# A nanobody on the helical face of YoeB

The starting design was a 115-residue nanobody modelled against a largely helical surface of YoeB, a putative mRNA interferase from Bacteroidota. Binding was never measured; every structure and outcome here is a computed prediction.

Target sequence: MTFYKIAFTDEARNDVILSKKSNKQVYKKLVALFLELEEHPRTGTGKPKQLKTGKYAGMYSRRITDGHRLVYSINDNTCIVLVLSARDHYGDK

Starting design: QLQLVESGGGLVQAGGSMRLSCAASRNIDDYIMGWHRQAPGKQRELVAKIYGGYTNYADSVKGRFTISRDNTKNTVYLQMNSLKVEDTAVYYCAAIDYLEELQYWGQGTQVTVSS

Structure prediction before any mutation:
Amino acid sequence: MTFYKIAFTDEARNDVILSKKSNKQVYKKLVALFLELEEHPRTGTGKPKQLKTGKYAGMYSRRITDGHRLVYSINDNTCIVLVLSARDHYGDK
Amino acid sequence: QLQLVESGGGLVQAGGSMRLSCAASRNIDDYIMGWHRQAPGKQRELVAKIYGGYTNYADSVKGRFTISRDNTKNTVYLQMNSLKVEDTAVYYCAAIDYLEELQYWGQGTQVTVSS
């Protein structure tokens, strides 16, 4: 199995930094999710699924906690997972 | 400010077993804990890492080494079985913060495997 490298948009990196400062439970789940994504970006915890609608249509999501989700894309050609968002999703639907 | 102290190293014959311990000075739940090793003349390499229920191992030690942690004692272990001369190295305990690139390292413990 090929391992993936995790990359972050500036906004996603800021989301993760903020969670470390203000919400320890979210941060702990994020780190565990990132380690899963490195090995198996389409399976694992947080009910991974491909999003069908909205501004992230076509991307993948995983639940972090109630009200928070991780949104990312998978490029199998470069073996890169790009994290796009790691915040609450009330406004995103 | 996080201090890590390794113990359990020493001399062992090939085919033998050894258990390393790493005691942390405070809570380690938020860190990726790991064992790294550096053989003479070689670069330091990851041996194993653990975070929550996730574990990962270098291919050279898979099936022979087991990393585990006891969060109530703030301690991480490396059980090393079927040791080979090639496993001879200084073994370092590490605590790594994923995004802030903060790294805490122990002083290391020597493991010497004799044939």

Residues are numbered sequentially along each chain, without an antibody numbering scheme. At the centre of the interface, the binder's I32 in CDR1 and Y51 in CDR2 covered target V31 and L35, with Y51 also reaching target K28 and A32. Elsewhere in CDR2, K49 formed a salt bridge with target E38, Y54 rested on target L35, and both Y54 and N56 hydrogen-bonded to target E39. In CDR3, D97 paired with target K20, Y98 lay against target F34 and hydrogen-bonded to E38, and L99 touched target V16.

## CDR2 and the helix around target L35

Y54->V, in CDR2, was predicted to strengthen binding. Valine gave up the tyrosine's hydrogen bond to target E39 but stayed on L35 and added contact with E36. A compact, branched side chain may fit this part of the helix better than a long aromatic one. The variant became the baseline, the best design so far and the one on which further mutations were made.

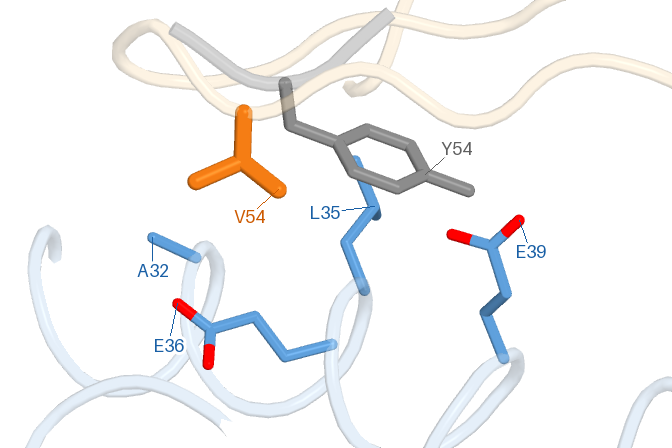
Y54->V beside target A32, L35, E36 and E39, with the old side chain in gray, the new one in orange and target residues in blue. Dashes in these pictures mark polar contacts in a single prediction; a bond that most other predictions lack is treated as absent in the text.

Y57->H, further along CDR2, left predicted binding about the same. Tyrosine had only grazed target F3 and E39, and histidine grazed F3 alone, so there was probably little at stake. The baseline kept Y57.

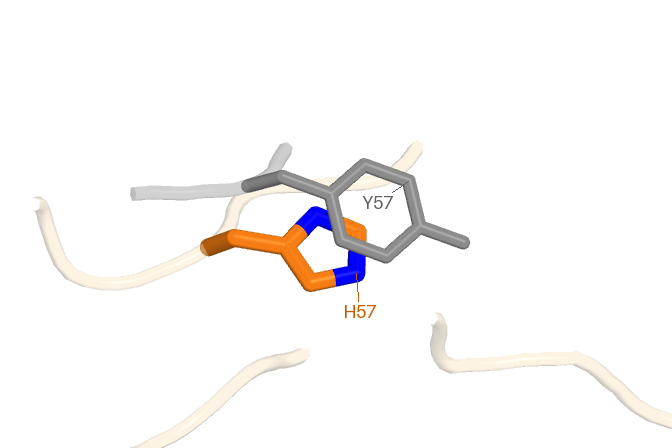
Y57->H, with no target residue near enough to be drawn.

Y51->T brought a large predicted loss. Threonine still touched target V31 and L35 but no longer reached K28 or A32. Target L35 also lost binder I32 as a partner while gaining binder K49 and N56, a rearrangement that apparently could not replace the ring's broad coverage.

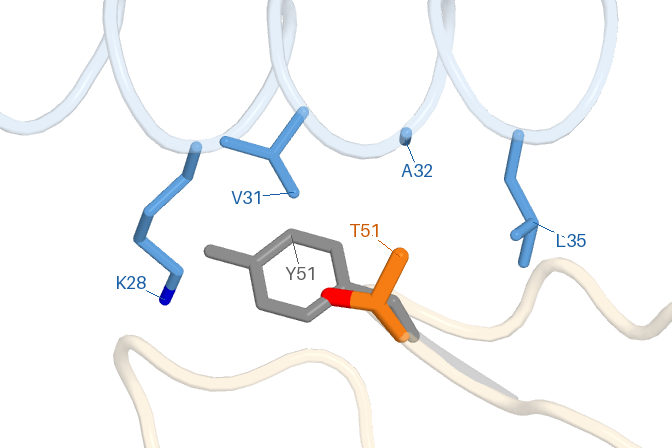
Y51->T beside target K28, V31, A32 and L35.

I32->F + Y51->V was predicted to weaken binding greatly. Both original residues had covered target V31 and L35, but the variant could not be placed reliably on the target, leaving no new contacts to interpret. Adding a ring in CDR1 while removing one from CDR2 was not an even trade, though neither mutation can be blamed alone.

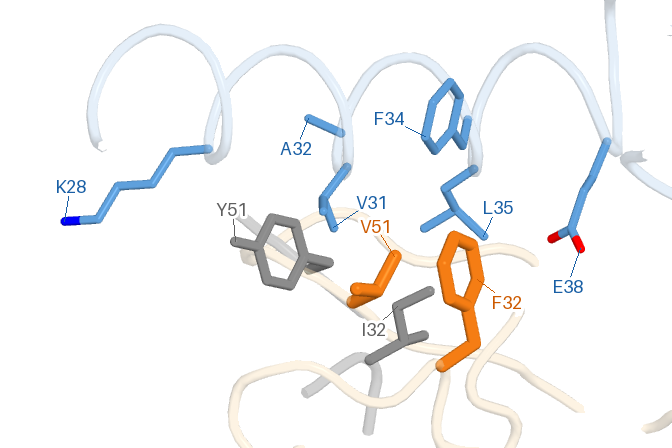
I32->F + Y51->V with target K28, V31, A32, F34, L35 and E38.

Y51->W + N56->V gave a large predicted loss. Tryptophan kept target K28 and V31 but contacted Y27 in place of A32 and L35. In the baseline, binder N56 now lay against target F3 and hydrogen-bonded to the backbone of L35, whereas valine, with no polar side-chain group, simply touched L35. The oversized ring, the missing bond or both could have been responsible.

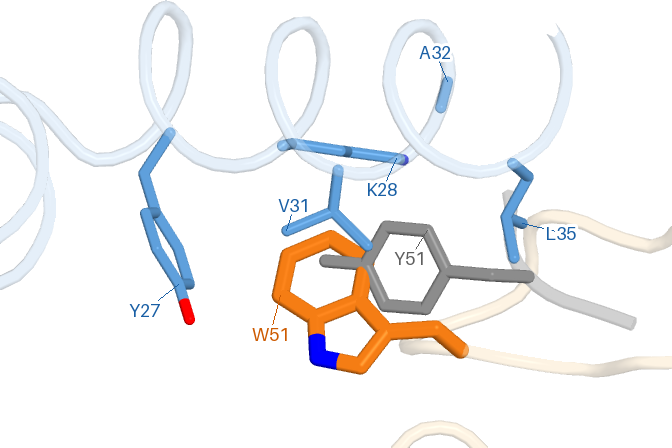
The Y51->W mutation with target Y27, K28, V31, A32 and L35.

V54->L was predicted to weaken binding. Leucine touched target A32 instead of L35 and E36, while binder K49 picked up contact with L35. Both side chains are hydrophobic, so shape is the likelier explanation: valine branches right beside the backbone, and leucine carries its bulk further out. V54 stayed.

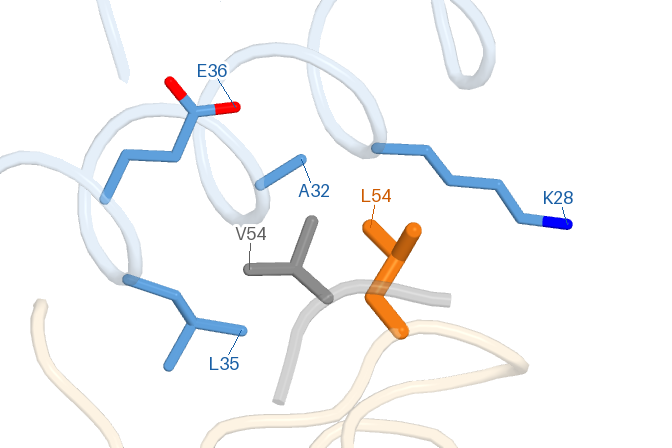
V54->L among target K28, A32, L35 and E36.

With Y51->E, the result was a predicted loss. Glutamate formed a salt bridge with target K28 and kept V31, but gave up A32 and L35. The charge pair may explain why this cost less than threonine did, yet it seemed a poor substitute for covering the nonpolar patch.

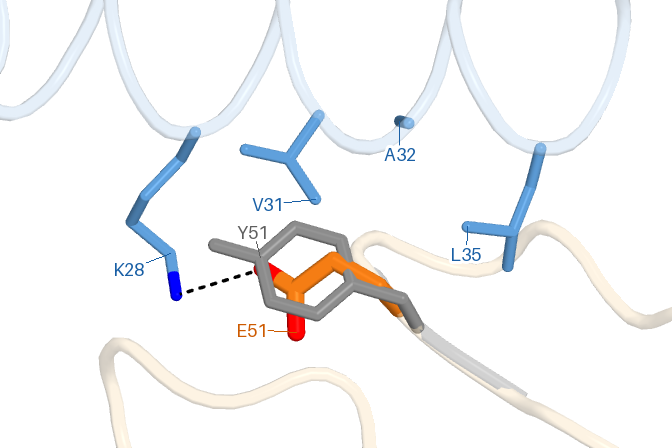
Y51->E facing target K28, V31, A32 and L35.

N56->S was predicted to weaken binding. Serine hydrogen-bonded to target E39, abandoning the asparagine's contact with F3 and its bond to the L35 backbone, and binder K49 again came against L35. Polarity alone was evidently not enough; the longer amide probably had the reach that the backbone bond required.

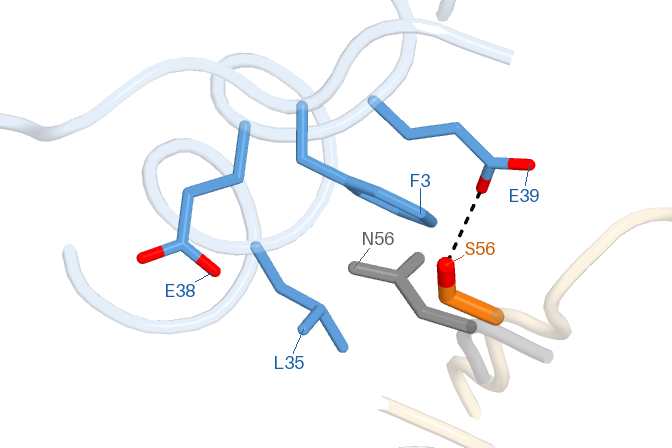
N56->S near target F3, L35, E38 and E39.

Y51->N produced a large predicted loss. Where tyrosine had spanned target K28, V31, A32 and L35, the asparagine variant had no dependable binding position. Its contacts therefore cannot explain the result, although a small polar group would be expected to cover that patch poorly. The baseline still carried only Y54->V.

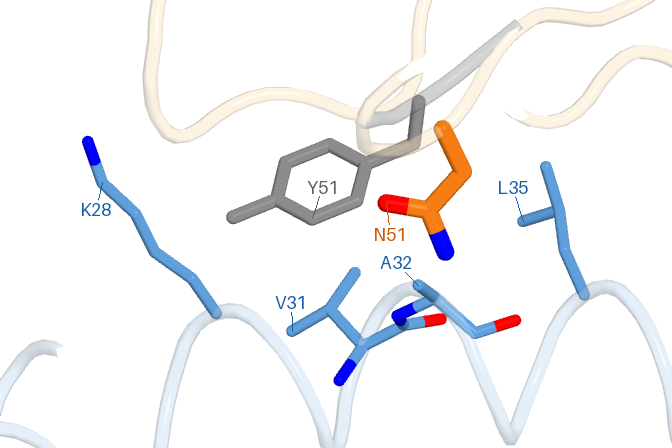
Y51->N, with the variant superimposed on the baseline's pose, beside target K28, V31, A32 and L35.

## CDR3 and the helix around target V16

L99->K, in CDR3, led to a predicted loss. The baseline's leucine sat on target V16 and I17, while lysine lay against K20, and binder Y98 lost its hydrogen bond to target E38. Leaving a hydrophobic patch and placing a positive charge beside another lysine were both plausible costs. The mutation was not kept.

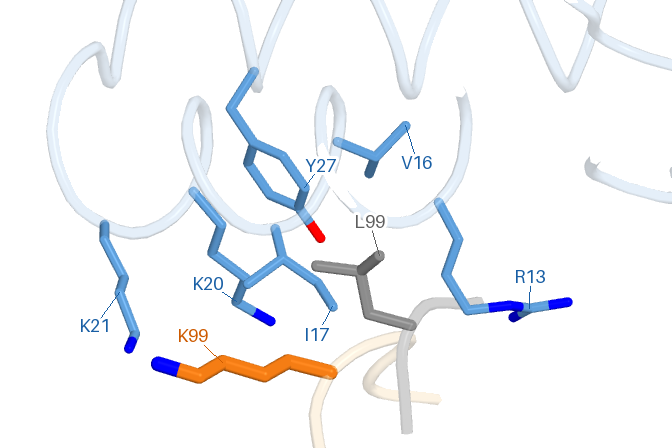
L99->K with target R13, V16, I17, K20, K21 and Y27.

## CDR2 from target K28 to H40

Y51->F was predicted to strengthen binding. Phenylalanine, which is tyrosine without the hydroxyl, held on to target K28, V31 and A32, though not L35. The contacts alone do not explain the gain. One reading is that the site suited a ring of this size, and that the hydroxyl cost more to take out of water than it returned. F51 joined V54 in the baseline.

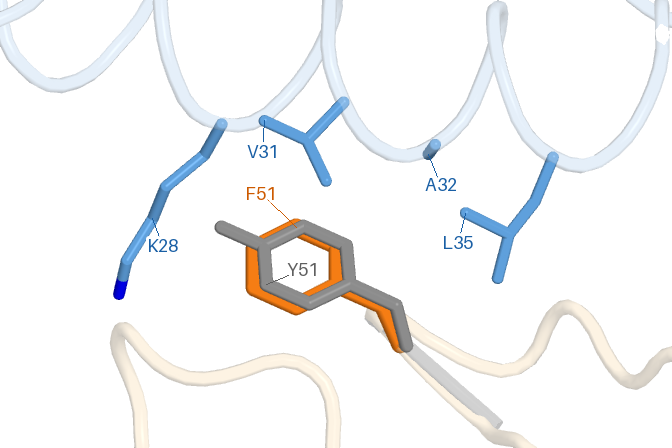
Y51->F against target K28, V31, A32 and L35.

G52->S + V54->R came out as a predicted loss. Binder position 52 made no lasting target contact as either glycine or serine. Arginine kept target L35 and E36 and added a salt bridge to E39 and a hydrogen bond to H40. Elsewhere, binder L99 gained contact with target R13, and framework D59 lost its hydrogen bond to the backbone of target M1. Immobilizing a flexible arginine may have been costly, or the loop may have needed glycine's backbone freedom; the pair cannot separate these ideas. Neither mutation was carried forward.

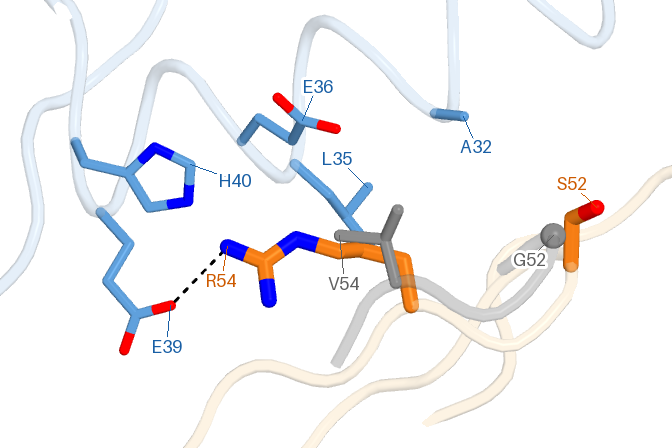
G52->S + V54->R with target A32, L35, E36, E39 and H40.

N56->F was predicted to weaken binding sharply. The ring touched target F3 and E39 but could not make the hydrogen bonds that asparagine had formed in this baseline, to the L35 backbone and to E38. The changes spread: binder D30 lost its salt bridge with target K28, V54 left target E36, and D59 released target M1. New contacts, including a salt bridge from binder E101 to target R13, did not compensate. As with valine and serine here, the backbone bond was gone, which suggests that it mattered.

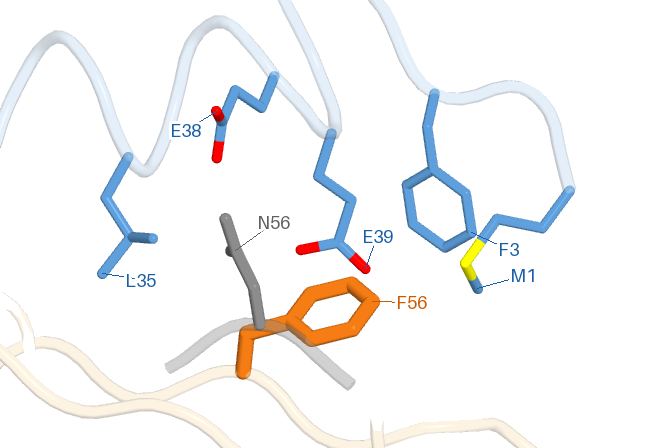
N56->F among target M1, F3, L35, E38 and E39.

## The CDR loops across both helices

I50->E + L99->I gave a predicted gain. In CDR2, position 50 only brushed target L35 before and after. In CDR3, isoleucine kept the leucine's contacts, by then target F8, V16 and I17, and added R13, both by packing and through a backbone hydrogen bond. Binder E101 also paired with target R13, framework L46 met target F3, and Y98 settled against target E38. In exchange, binder N56 lost its bond to target E38 and Y98 left target I6. The contacts point toward position 99, but neither mutation was tested alone. Both entered the baseline.

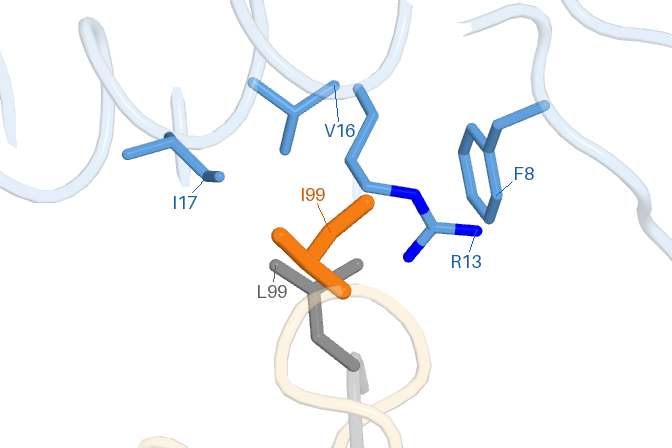
The L99->I mutation with target F8, R13, V16 and I17.

I32->V, in CDR1, made no clear difference to predicted binding. The shorter side chain kept target L35 and lost V31, while binder Y98 gained contact with both, perhaps making up for the missing carbon. The baseline retained I32.

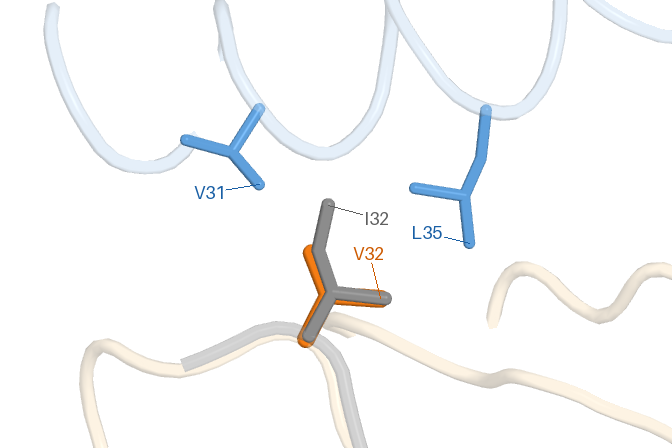
I32->V next to target V31 and L35.

D97->E, in CDR3, was predicted to be roughly neutral. Glutamate preserved the salt bridge with target K20 and added a hydrogen bond to Y27. Binder N56 regained its bond to target E38, Y98 traded packing on target E38 for V31, and L46 lost target F3. These exchanges seemed to balance, and D97 stayed.

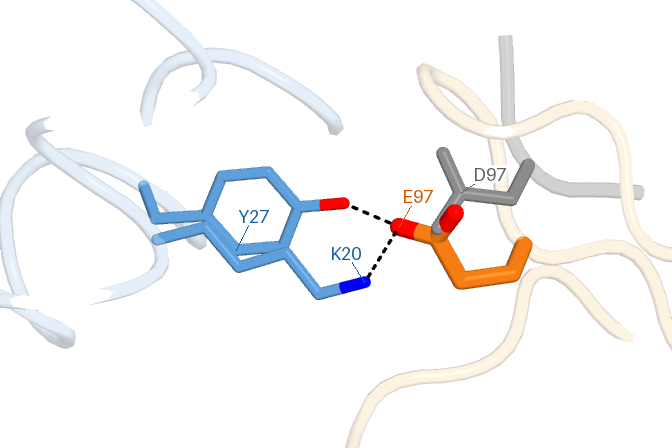
D97->E beside target K20 and Y27.

## The whole interface

The best design combined I50->E + Y51->F + Y54->V + L99->I. It represented a large predicted gain over the start, and its interface was modelled with confidence.

Final design: QLQLVESGGGLVQAGGSMRLSCAASRNIDDYIMGWHRQAPGKQRELVAKEFGGVTNYADSVKGRFTISRDNTKNTVYLQMNSLKVEDTAVYYCAAIDYIEELQYWGQGTQVTVSS

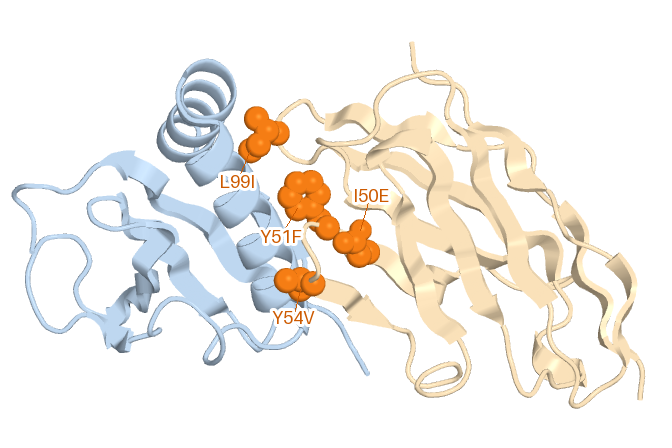
The final complex, with the target in pale blue, the binder in pale orange and side chains that differ from the start as orange spheres.

The predictions favored closely fitted hydrophobic side chains on the target helix bearing V31, A32 and L35. Binder position 51 did best with phenylalanine, followed by tyrosine, and position 54 with compact valine, while position 32 accepted isoleucine or valine. Position 56 favored asparagine, which could bond to the backbone of target L35. At position 99, the target patch of F8, V16 and I17 suited a branched hydrophobic residue, with isoleucine favored in combination with binder E50.

Around this core, binder Y98 lay on target F8, F34 and E38, and either acidic residue at position 97 served target K20. Further salt bridges joined binder D30, E100 and E101 to target K24, K20 and R13, and binder K49 and K62 to target E38 and E39, respectively. These residues and Y98 were never mutated, so their importance was untested.

The predictions argued against small, polar or charged replacements for the ring at binder position 51, bulkier residues at 54, loss of the amide at 56 and lysine at 99. Added salt bridges and hydrogen bonds did not reliably strengthen predicted binding, and the fit of the nonpolar core appeared to be the better guide.